User: The target is a DUF4369 domain-containing protein from Rhodocytophaga, and the binder is a nanobody, numbered sequentially.

Target: MKKIIFFSIIFFTIYGPLQAQESKTIRVKSGNDPVRVIPMSDKYRFARFTDGKIYYVNSVSAGKLNYSILLGEIHFIGPKQDTLSLANEQLIKKVSIGESNFYYAKEKGYVEEIADFNNIKLGISQIIHMVNSEKEGAYDQSTGVASIRSYKSLATGNSSLQRLQLKGDILLAKRVNYFLIDQNSRIHIASKANFLKVYAKHKKMIATYIKQEMIDFKSEKDLRKLLSFCNQLS

Starting design: EVQLVESGGGLVQPGGSLRLSCAASGGIGGLSIMGWFRQAPGKEREFVAAILVVLDIRAYADSVKGRFTISADNSKNTAYLQMNSLKPEDTAVYYCAKIGLLSQNDWGQGTLVTVSS

Structure prediction before any mutation:
């Protein structure tokens, strides 16, 4: 007799308000550099820089790596014990950092694999965005929303950096997005439409399951539940 | 907590038919999703069929589509697998499952189907 480990989950007891989004807002006082003043625990994915590998099409580089949540980029420790960022990210196939794998998607940035459902992997993107700028009299006509990455690029023009240092406080919040990583390592937003594209054989059953289970596509728990179900049909 | 008991397995000639039954002690109504899986010797367990019981939405593996039919009778708390045009490749232990969260299914003990060639 084969023994299969099972867990009984009472359906009624797992429904709760734990899905409430609590955005941690980080305030950077006027004149301070966010890169310097934000603690490592708030700006990096891992507690320390960790052994990792960068897989290019035809080569592999090794180093001490971390993912900057603040900047949305992979950093490495250079020969002078300095922190450097990876260039030419579109040439990267994969980055491993300890046990974690990251994939670079054009226009989406780095996506970390957090679960494997055989044919499809669940990915996450964590990046800090500027939610509100307490600046007045900015000389640039901005659209009102900018990432720290975009702001850093503007800071190569010296007047943008000086204005950050002279204007009001910067409010930062972490944004989390979920993705599907297919068998060809293509990255898709984890949406109902993309689930039905990826699992096309059983569209009607999967669409009905999504409705029946009231899947929240912004909930990692619900996305894992949906992926587990879809995987059982494969 | 659900107890699942499969029945209806046996020895059959190629081209023959069998009907498997899965009696569920906890019921199969409401939002229940029932499935059949199989495991041949030396192979991993594979998906055969599933049914969303109340809405009667059915799914099949490509290898059994057109030959197998999953159904359910909610009044008897029983799921069925009608297997027609059986082939030697269908030889396996067949498991009934109530599909749960995060692949934490409730499983039956299995029933052996042998299609002799």
């Amino acid at each position: 007799m084969k023994k299969i480990i099972f867990f009984s989950i009472i359906f009624f007891t797992i429904y709760g308000p734990l899905q409430a989004q609590e955005s941690k807002t980080i305030r950077v006082k006027s004149g301070n550099d966010p890169v310097r003043v934000i603690p490592m625990s708030d700006k990096y994915r891992f507690a320390r820089f960790t052994d990792g590998k960068i897989y290019y099409v035809n080569s592999v580089s090794a180093g001490k790596l971390n993912y900057s949540i603040l900047l949305g980029e992979i950093h490495f420790i250079g020969p002078k014990q300095d922190t450097l960022s990876l260039a030419n990210e579109q040439l990267i196939k994969k980055v491993s950092i300890g046990e974690s794998n990251f994939y670079y998607a054009k226009e989406k940035g780095y996506v970390e694999e957090i679960a494997d459902f055989n044919n499809i992997k669940l990915g996450i993107s964590q990046i800090i965005h500027m939610v509100n700028s307490e600046k007045e009299g900015a000389y640039d006509q901005s659209t009102g929303v900018a990432s720290i990455r975009s702001y850093k690029s503007l800071a190569t023009g010296n007047s943008s950096l000086q204005r950050l240092q002279l204007k009001g406080d910067i409010l930062l919040a972490k944004r989390v997005n979920y993705f599907l990583i297919d068998q060809n390592s293509r990255i898709h937003i984890a949406s109902k439409a993309n689930f039905l594209k990826v699992y096309a054989k059983h569209k009607k059953m999967i669409a009905t399951y999504i409705k029946q289970e009231m899947i929240d596509f912004k909930s990692e728990k619900d996305l894992r539940k949906l992926l587990s179900f879809c995987n059982q049909l494969s | 907590e659900v107890q699942l008991v499969e029945s209806g397995g046996g020895l059959v000639q190629p081209g023959g038919s069998l009907r498997l039954s899965c009696a569920a002690s906890g019921g199969i109504g409401g939002l229940s999703i029932m499935g059949w899986f199989r495991q041949a010797p030396g192979k991993e367990r594979e998906f055969v069929a599933a049914i969303l019981v109340v809405l009667d939405i059915r799914a099949y593996a490509d290898s059994v589509k057109g030959r197998f039919t999953i159904s359910a009778d909610n009044s008897k708390n029983t799921a069925y697998l009608q297997m027609n045009s059986l082939k030697p490749e269908d030889t396996a232990v067949y498991y009934c499952a109530k599909i749960g969260l995060l692949s934490q299914n409730d499983w039956g003990q299995g029933t052996l189907v042998t299609v002799s060639s």

How does it sit?

Advisor: All structures and binding effects here are computed predictions, not measurements. The nanobody lies mainly against helices near the target's C-terminus. Its CDR2 covers target Lys204, Met205 and Thr208, its CDR1 reaches Tyr209, Gln212 and Phe229, and its CDR3 follows Arg224 to Gln232. Framework Asp62 forms a salt bridge with target Lys201. This design is the initial reference.

User: What happens with glutamate in place of the binder's Arg58 and phenylalanine in place of Leu101?

Advisor: The mutant is predicted to bind far more weakly. Arg58 in CDR2 grazes target Met205, and Leu101 in CDR3 rests on Lys225. The mutant has no reliable pose, and neither substitution can be blamed alone.

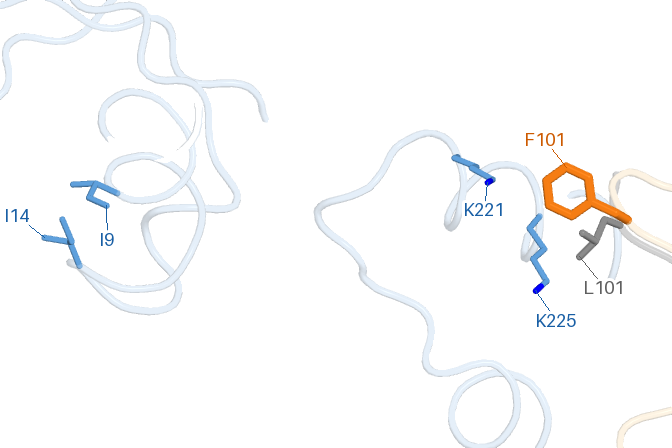
Phenylalanine in place of Leu101 (old side chain gray, new orange), with target Ile9, Ile14, Lys221 and Lys225 (blue). Only one of the repeated predictions is pictured each time, with dashes for its possible hydrogen bonds; the discussion ignores those that don't recur across predictions.

User: Valine in place of Leu55, in CDR2?

Advisor: It is superior by the score and becomes the reference. Leucine only brushes target Thr208, and valine brushes Gln212 too. Meanwhile, binder Leu31 loses its backbone hydrogen bond to Gln212, and Phe47 leaves Gln232. These contacts don't explain the gain.

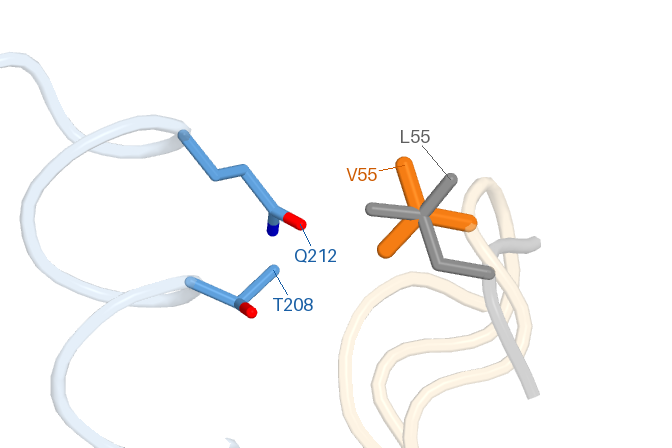
Valine in place of Leu55, with target Thr208 and Gln212.

User: Leucine in place of Ile57 and phenylalanine in place of Leu102?

Advisor: That pair is inferior by the score. In CDR2, leucine keeps isoleucine's contacts with target Lys204, Met205 and Thr208. In CDR3, Leu102 meets Arg224, while phenylalanine adds Lys221 and Lys225, so lost contacts are not the evident cause.

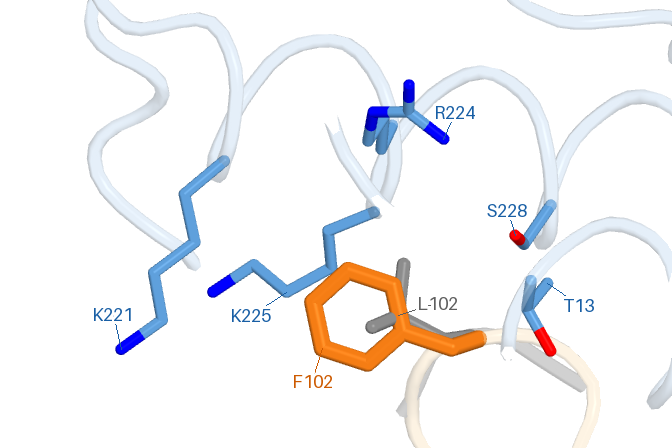
Phenylalanine in place of Leu102, with target Thr13, Lys221, Arg224, Lys225 and Ser228.

User: Proline in place of Ile33 and histidine in place of Ile99?

Advisor: Predicted binding is much weaker, with no dependable pose. Ile33 in CDR1 lies against target Tyr209 and Phe229, and Ile99 in CDR3 skims Phe229 and Gln232. Proline may distort its loop, or histidine may be too polar for this aromatic patch.

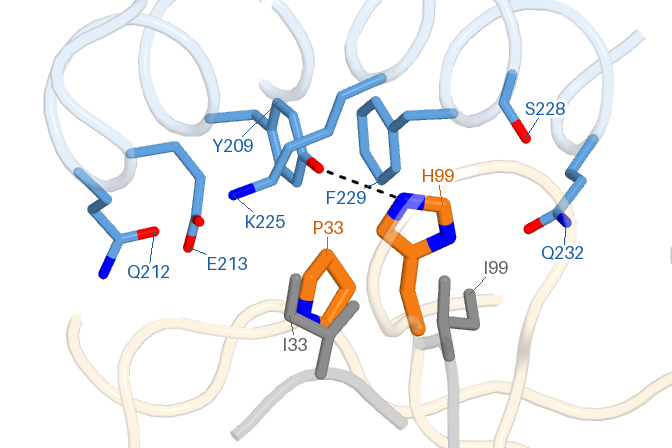
Proline and histidine in place of Ile33 and Ile99, with target Tyr209, Gln212, Glu213, Lys225, Ser228, Phe229 and Gln232.

User: Serine in place of Ile51, in CDR2?

Advisor: It is far inferior by the score and cannot be placed with confidence. Ile51 hardly reaches target Met205, but this residue usually points into a nanobody's core, so a small polar replacement may undermine the loop.

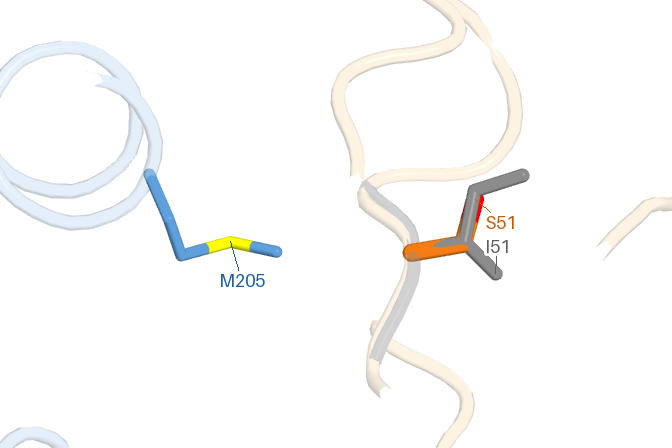
Serine in place of Ile51, overlaid on the reference pose, with target Met205.

User: Valine in place of Ile51, with isoleucine in place of Arg58?

Advisor: This mutant is predicted to bind much more weakly, and its pose is uncertain. Both original residues only graze target Met205, so any role is probably structural, though their effects cannot be separated.

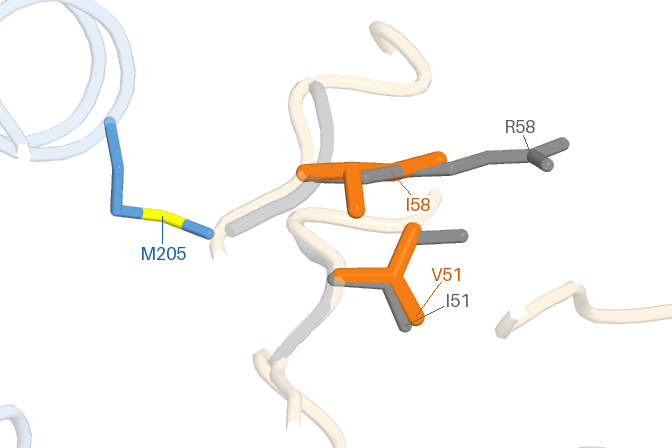
Valine and isoleucine in place of Ile51 and Arg58, overlaid on the reference pose, with target Met205.

User: Glycine in place of Leu102?

Advisor: Predicted binding is about unchanged, so the reference stays. Packing on target Arg224 gives way to backbone hydrogen bonds with Ser228 and Gln232, and binder Leu31 regains its bond to Gln212. These plausibly compensate for the missing side chain.

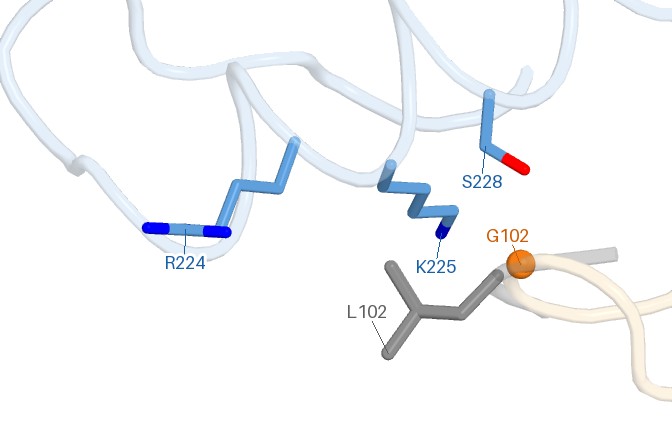
Glycine in place of Leu102, with target Arg224, Lys225 and Ser228.

User: Serine in place of Ile57?

Advisor: By the score it is greatly inferior, and no trustworthy pose emerges. Isoleucine covers target Lys204, Met205 and Thr208, whose nonpolar surfaces serine is probably too small and polar to bury.

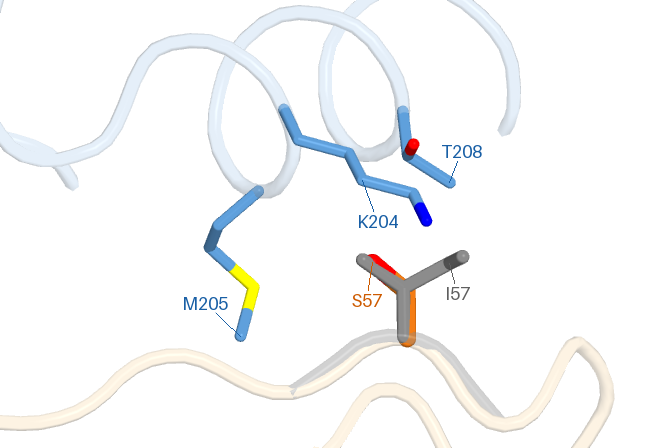
Serine in place of Ile57, overlaid on the reference pose, with target Lys204, Met205 and Thr208.

User: Aspartate in place of Ile57?

Advisor: It is predicted to bind far more weakly. Aspartate hydrogen-bonds to target His202 and still meets Met205, but leaves Lys204 and Thr208. The binder shifts, gaining contacts through Ile33 and Phe47 but losing others, including Asp62's salt bridge. A charge seems ill suited to this patch.

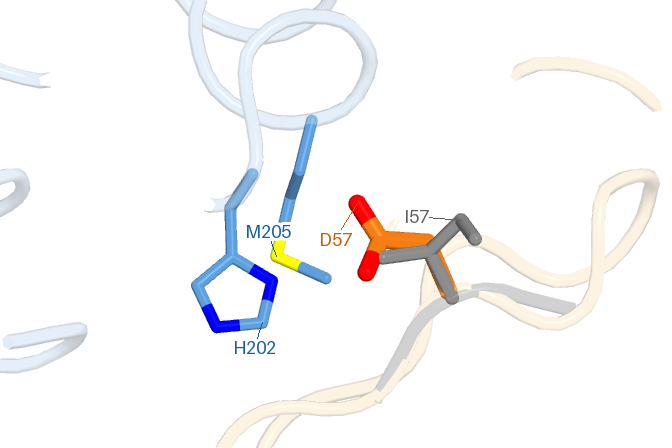
Aspartate in place of Ile57, with target His202 and Met205.

User: Tyrosine in place of Arg58 and methionine in place of Leu101?

Advisor: The result is far inferior by the score. Position 58 still skims target Met205 and position 101 still rests on Lys225, so contacts offer no explanation. Each mutant lacking Arg58 has fared badly, but always with a second substitution.

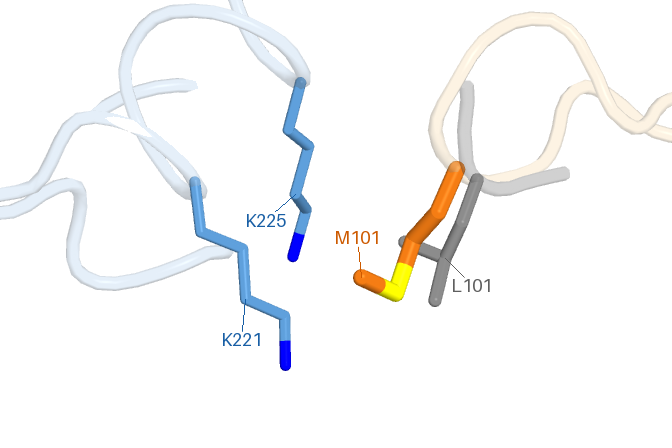
Methionine in place of Leu101, with target Lys221 and Lys225.

User: Leucine in place of Ile57, by itself?

Advisor: Predicted binding is much weaker, although target Lys204, Met205 and Thr208 all remain in contact. Isoleucine's branching near the backbone may matter as well as its hydrophobicity. The milder loss in the earlier pair suggests that Phe102 helps there.

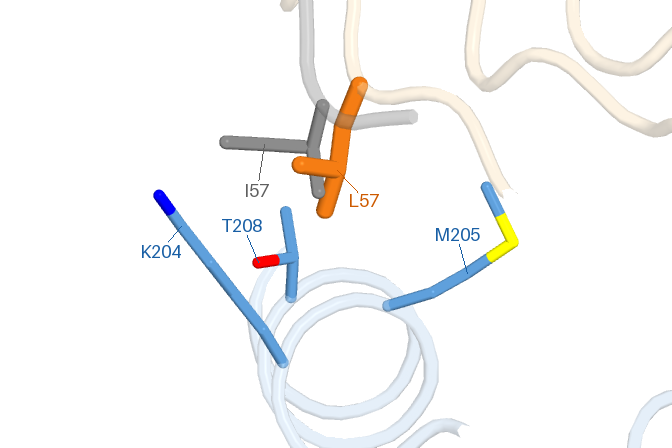
Leucine in place of Ile57, with target Lys204, Met205 and Thr208.

User: Methionine in place of Ala50 and valine in place of Ser103?

Advisor: This mutant is predicted to bind more weakly. In CDR2, alanine meets target Met205, and methionine adds Phe229 and Leu233. In CDR3, serine brushes Ser228 and Gln232, whereas valine meets Ile14. Despite added packing, methionine may crowd the interface or valine may displace its loop.

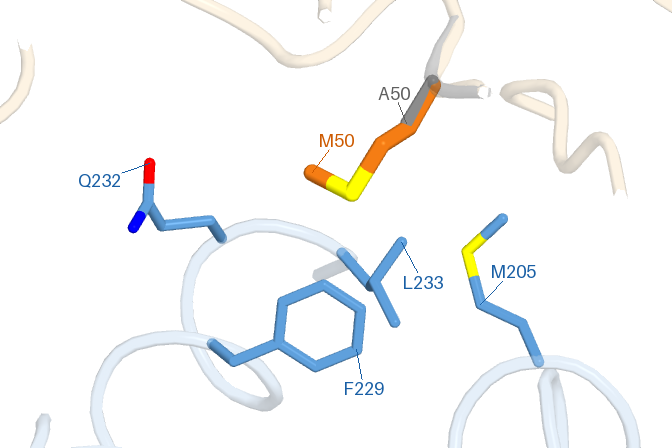
Methionine in place of Ala50, with target Met205, Phe229, Gln232 and Leu233.

User: Tyrosine in place of Leu102?

Advisor: It is predicted to bind more tightly, and becomes the reference alongside Val55. Leucine packs only against target Arg224, whereas tyrosine spans Lys221, Arg224 and Lys225 and hydrogen-bonds to the Lys221 backbone. The ring probably suits the long nonpolar stems of these basic residues, with the hydroxyl as an anchor.

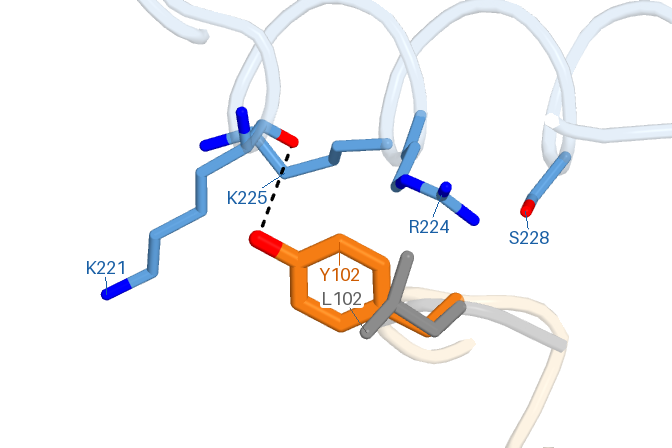
Tyrosine in place of Leu102, with target Lys221, Arg224, Lys225 and Ser228.

User: Phenylalanine in place of Ser103?

Advisor: It is greatly inferior by the score. Serine lightly touches target Ser228 and Gln232, while phenylalanine lies against target Phe117 and Ser228 and makes a backbone hydrogen bond to the latter. Those gains don't explain the loss, but hydrophobic bulk here may misplace CDR3.

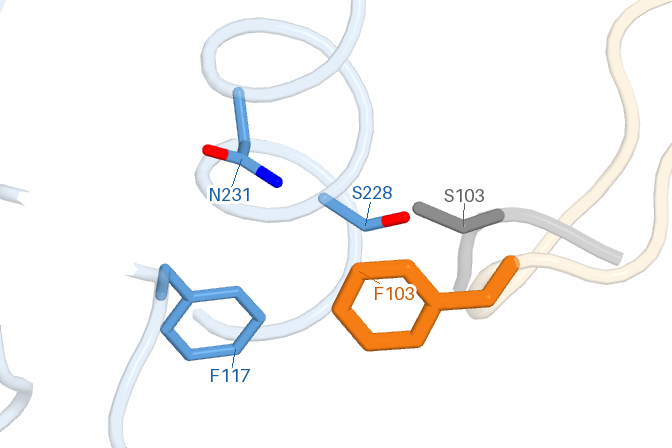
Phenylalanine in place of Ser103, with target Phe117, Ser228 and Asn231.

User: Tryptophan in place of Leu52, in CDR2?

Advisor: The mutant is predicted to bind more weakly. Leucine sits on target Met205 and Thr208. Tryptophan keeps Thr208 and reaches Tyr209 and Gln212, but gives up Met205, apparently a poor exchange.

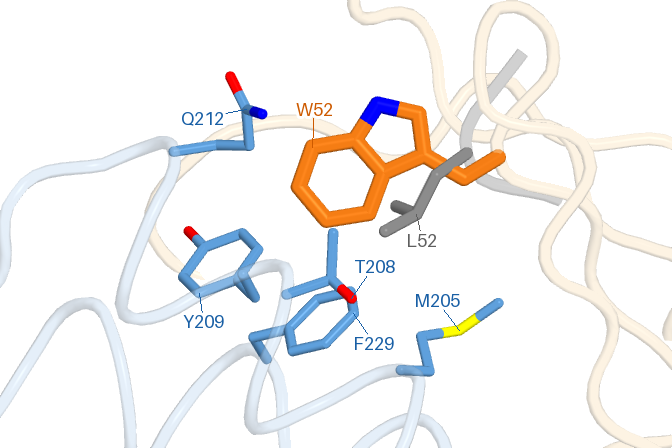
Tryptophan in place of Leu52, with target Met205, Thr208, Tyr209, Gln212 and Phe229.

User: Valine in place of Ala50 and proline in place of Leu101?

Advisor: The pair is superior by the score and becomes the reference. Valine keeps target Met205 and adds Leu233, while proline retains leucine's contact with Lys225. Binder Leu52 gains Tyr209, and Ile33 loses Phe229. Valine may fill a small gap and proline may stiffen CDR3, but neither is tested alone.

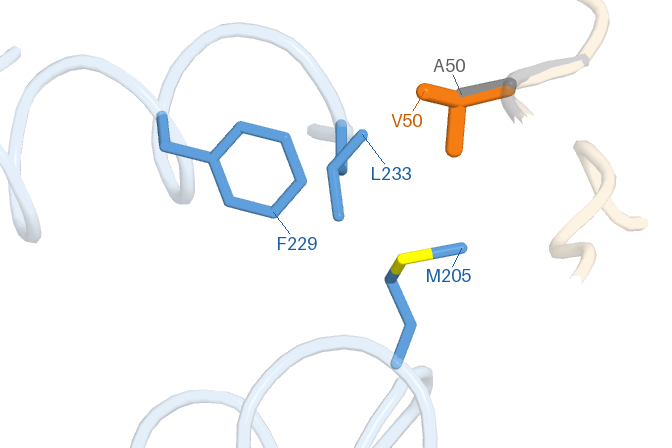
Valine in place of Ala50, with target Met205, Phe229 and Leu233.

User: Which design is best overall?

Advisor: The one carrying Val50, Val55, Pro101 and Tyr102. It is predicted to bind far more tightly than the start, with a confidently modelled interface.

Final design: EVQLVESGGGLVQPGGSLRLSCAASGGIGGLSIMGWFRQAPGKEREFVAVILVVVDIRAYADSVKGRFTISADNSKNTAYLQMNSLKPEDTAVYYCAKIGPYSQNDWGQGTLVTVSS

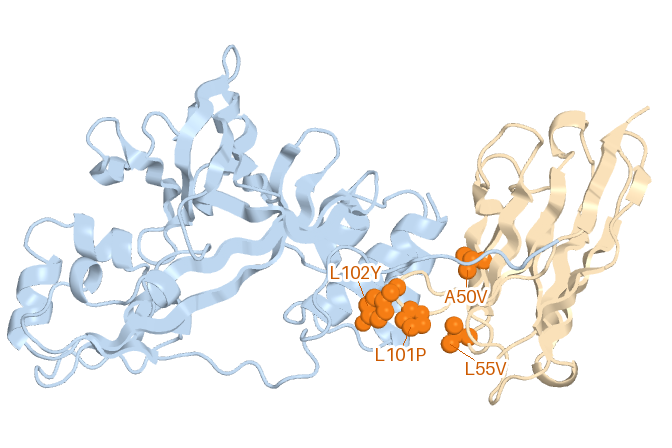
The final complex, with the target pale blue, the binder pale orange and the substituted side chains as orange spheres.

User: What does this target want from a binder?

Advisor: The predictions favor compact hydrophobic side chains around target Met205: binder Val50, Leu52, Ala59 and especially Ile57. Ile33 and Ile99 cover target Tyr209 and Phe229, and Phe47 covers Leu233. Against the basic stretch from Lys221 to Lys225, they favor tyrosine at binder position 102, with proline accommodated at 101. Polar anchors persist from binder Asp62 to Lys201 and from Asn105 to Gln232.

They also favor valine at 55 and retaining Ile51 and, less certainly, Arg58. They disfavor polar residues or even leucine at 57, and large aromatic rings at 52 or 103, however much new contact those rings make.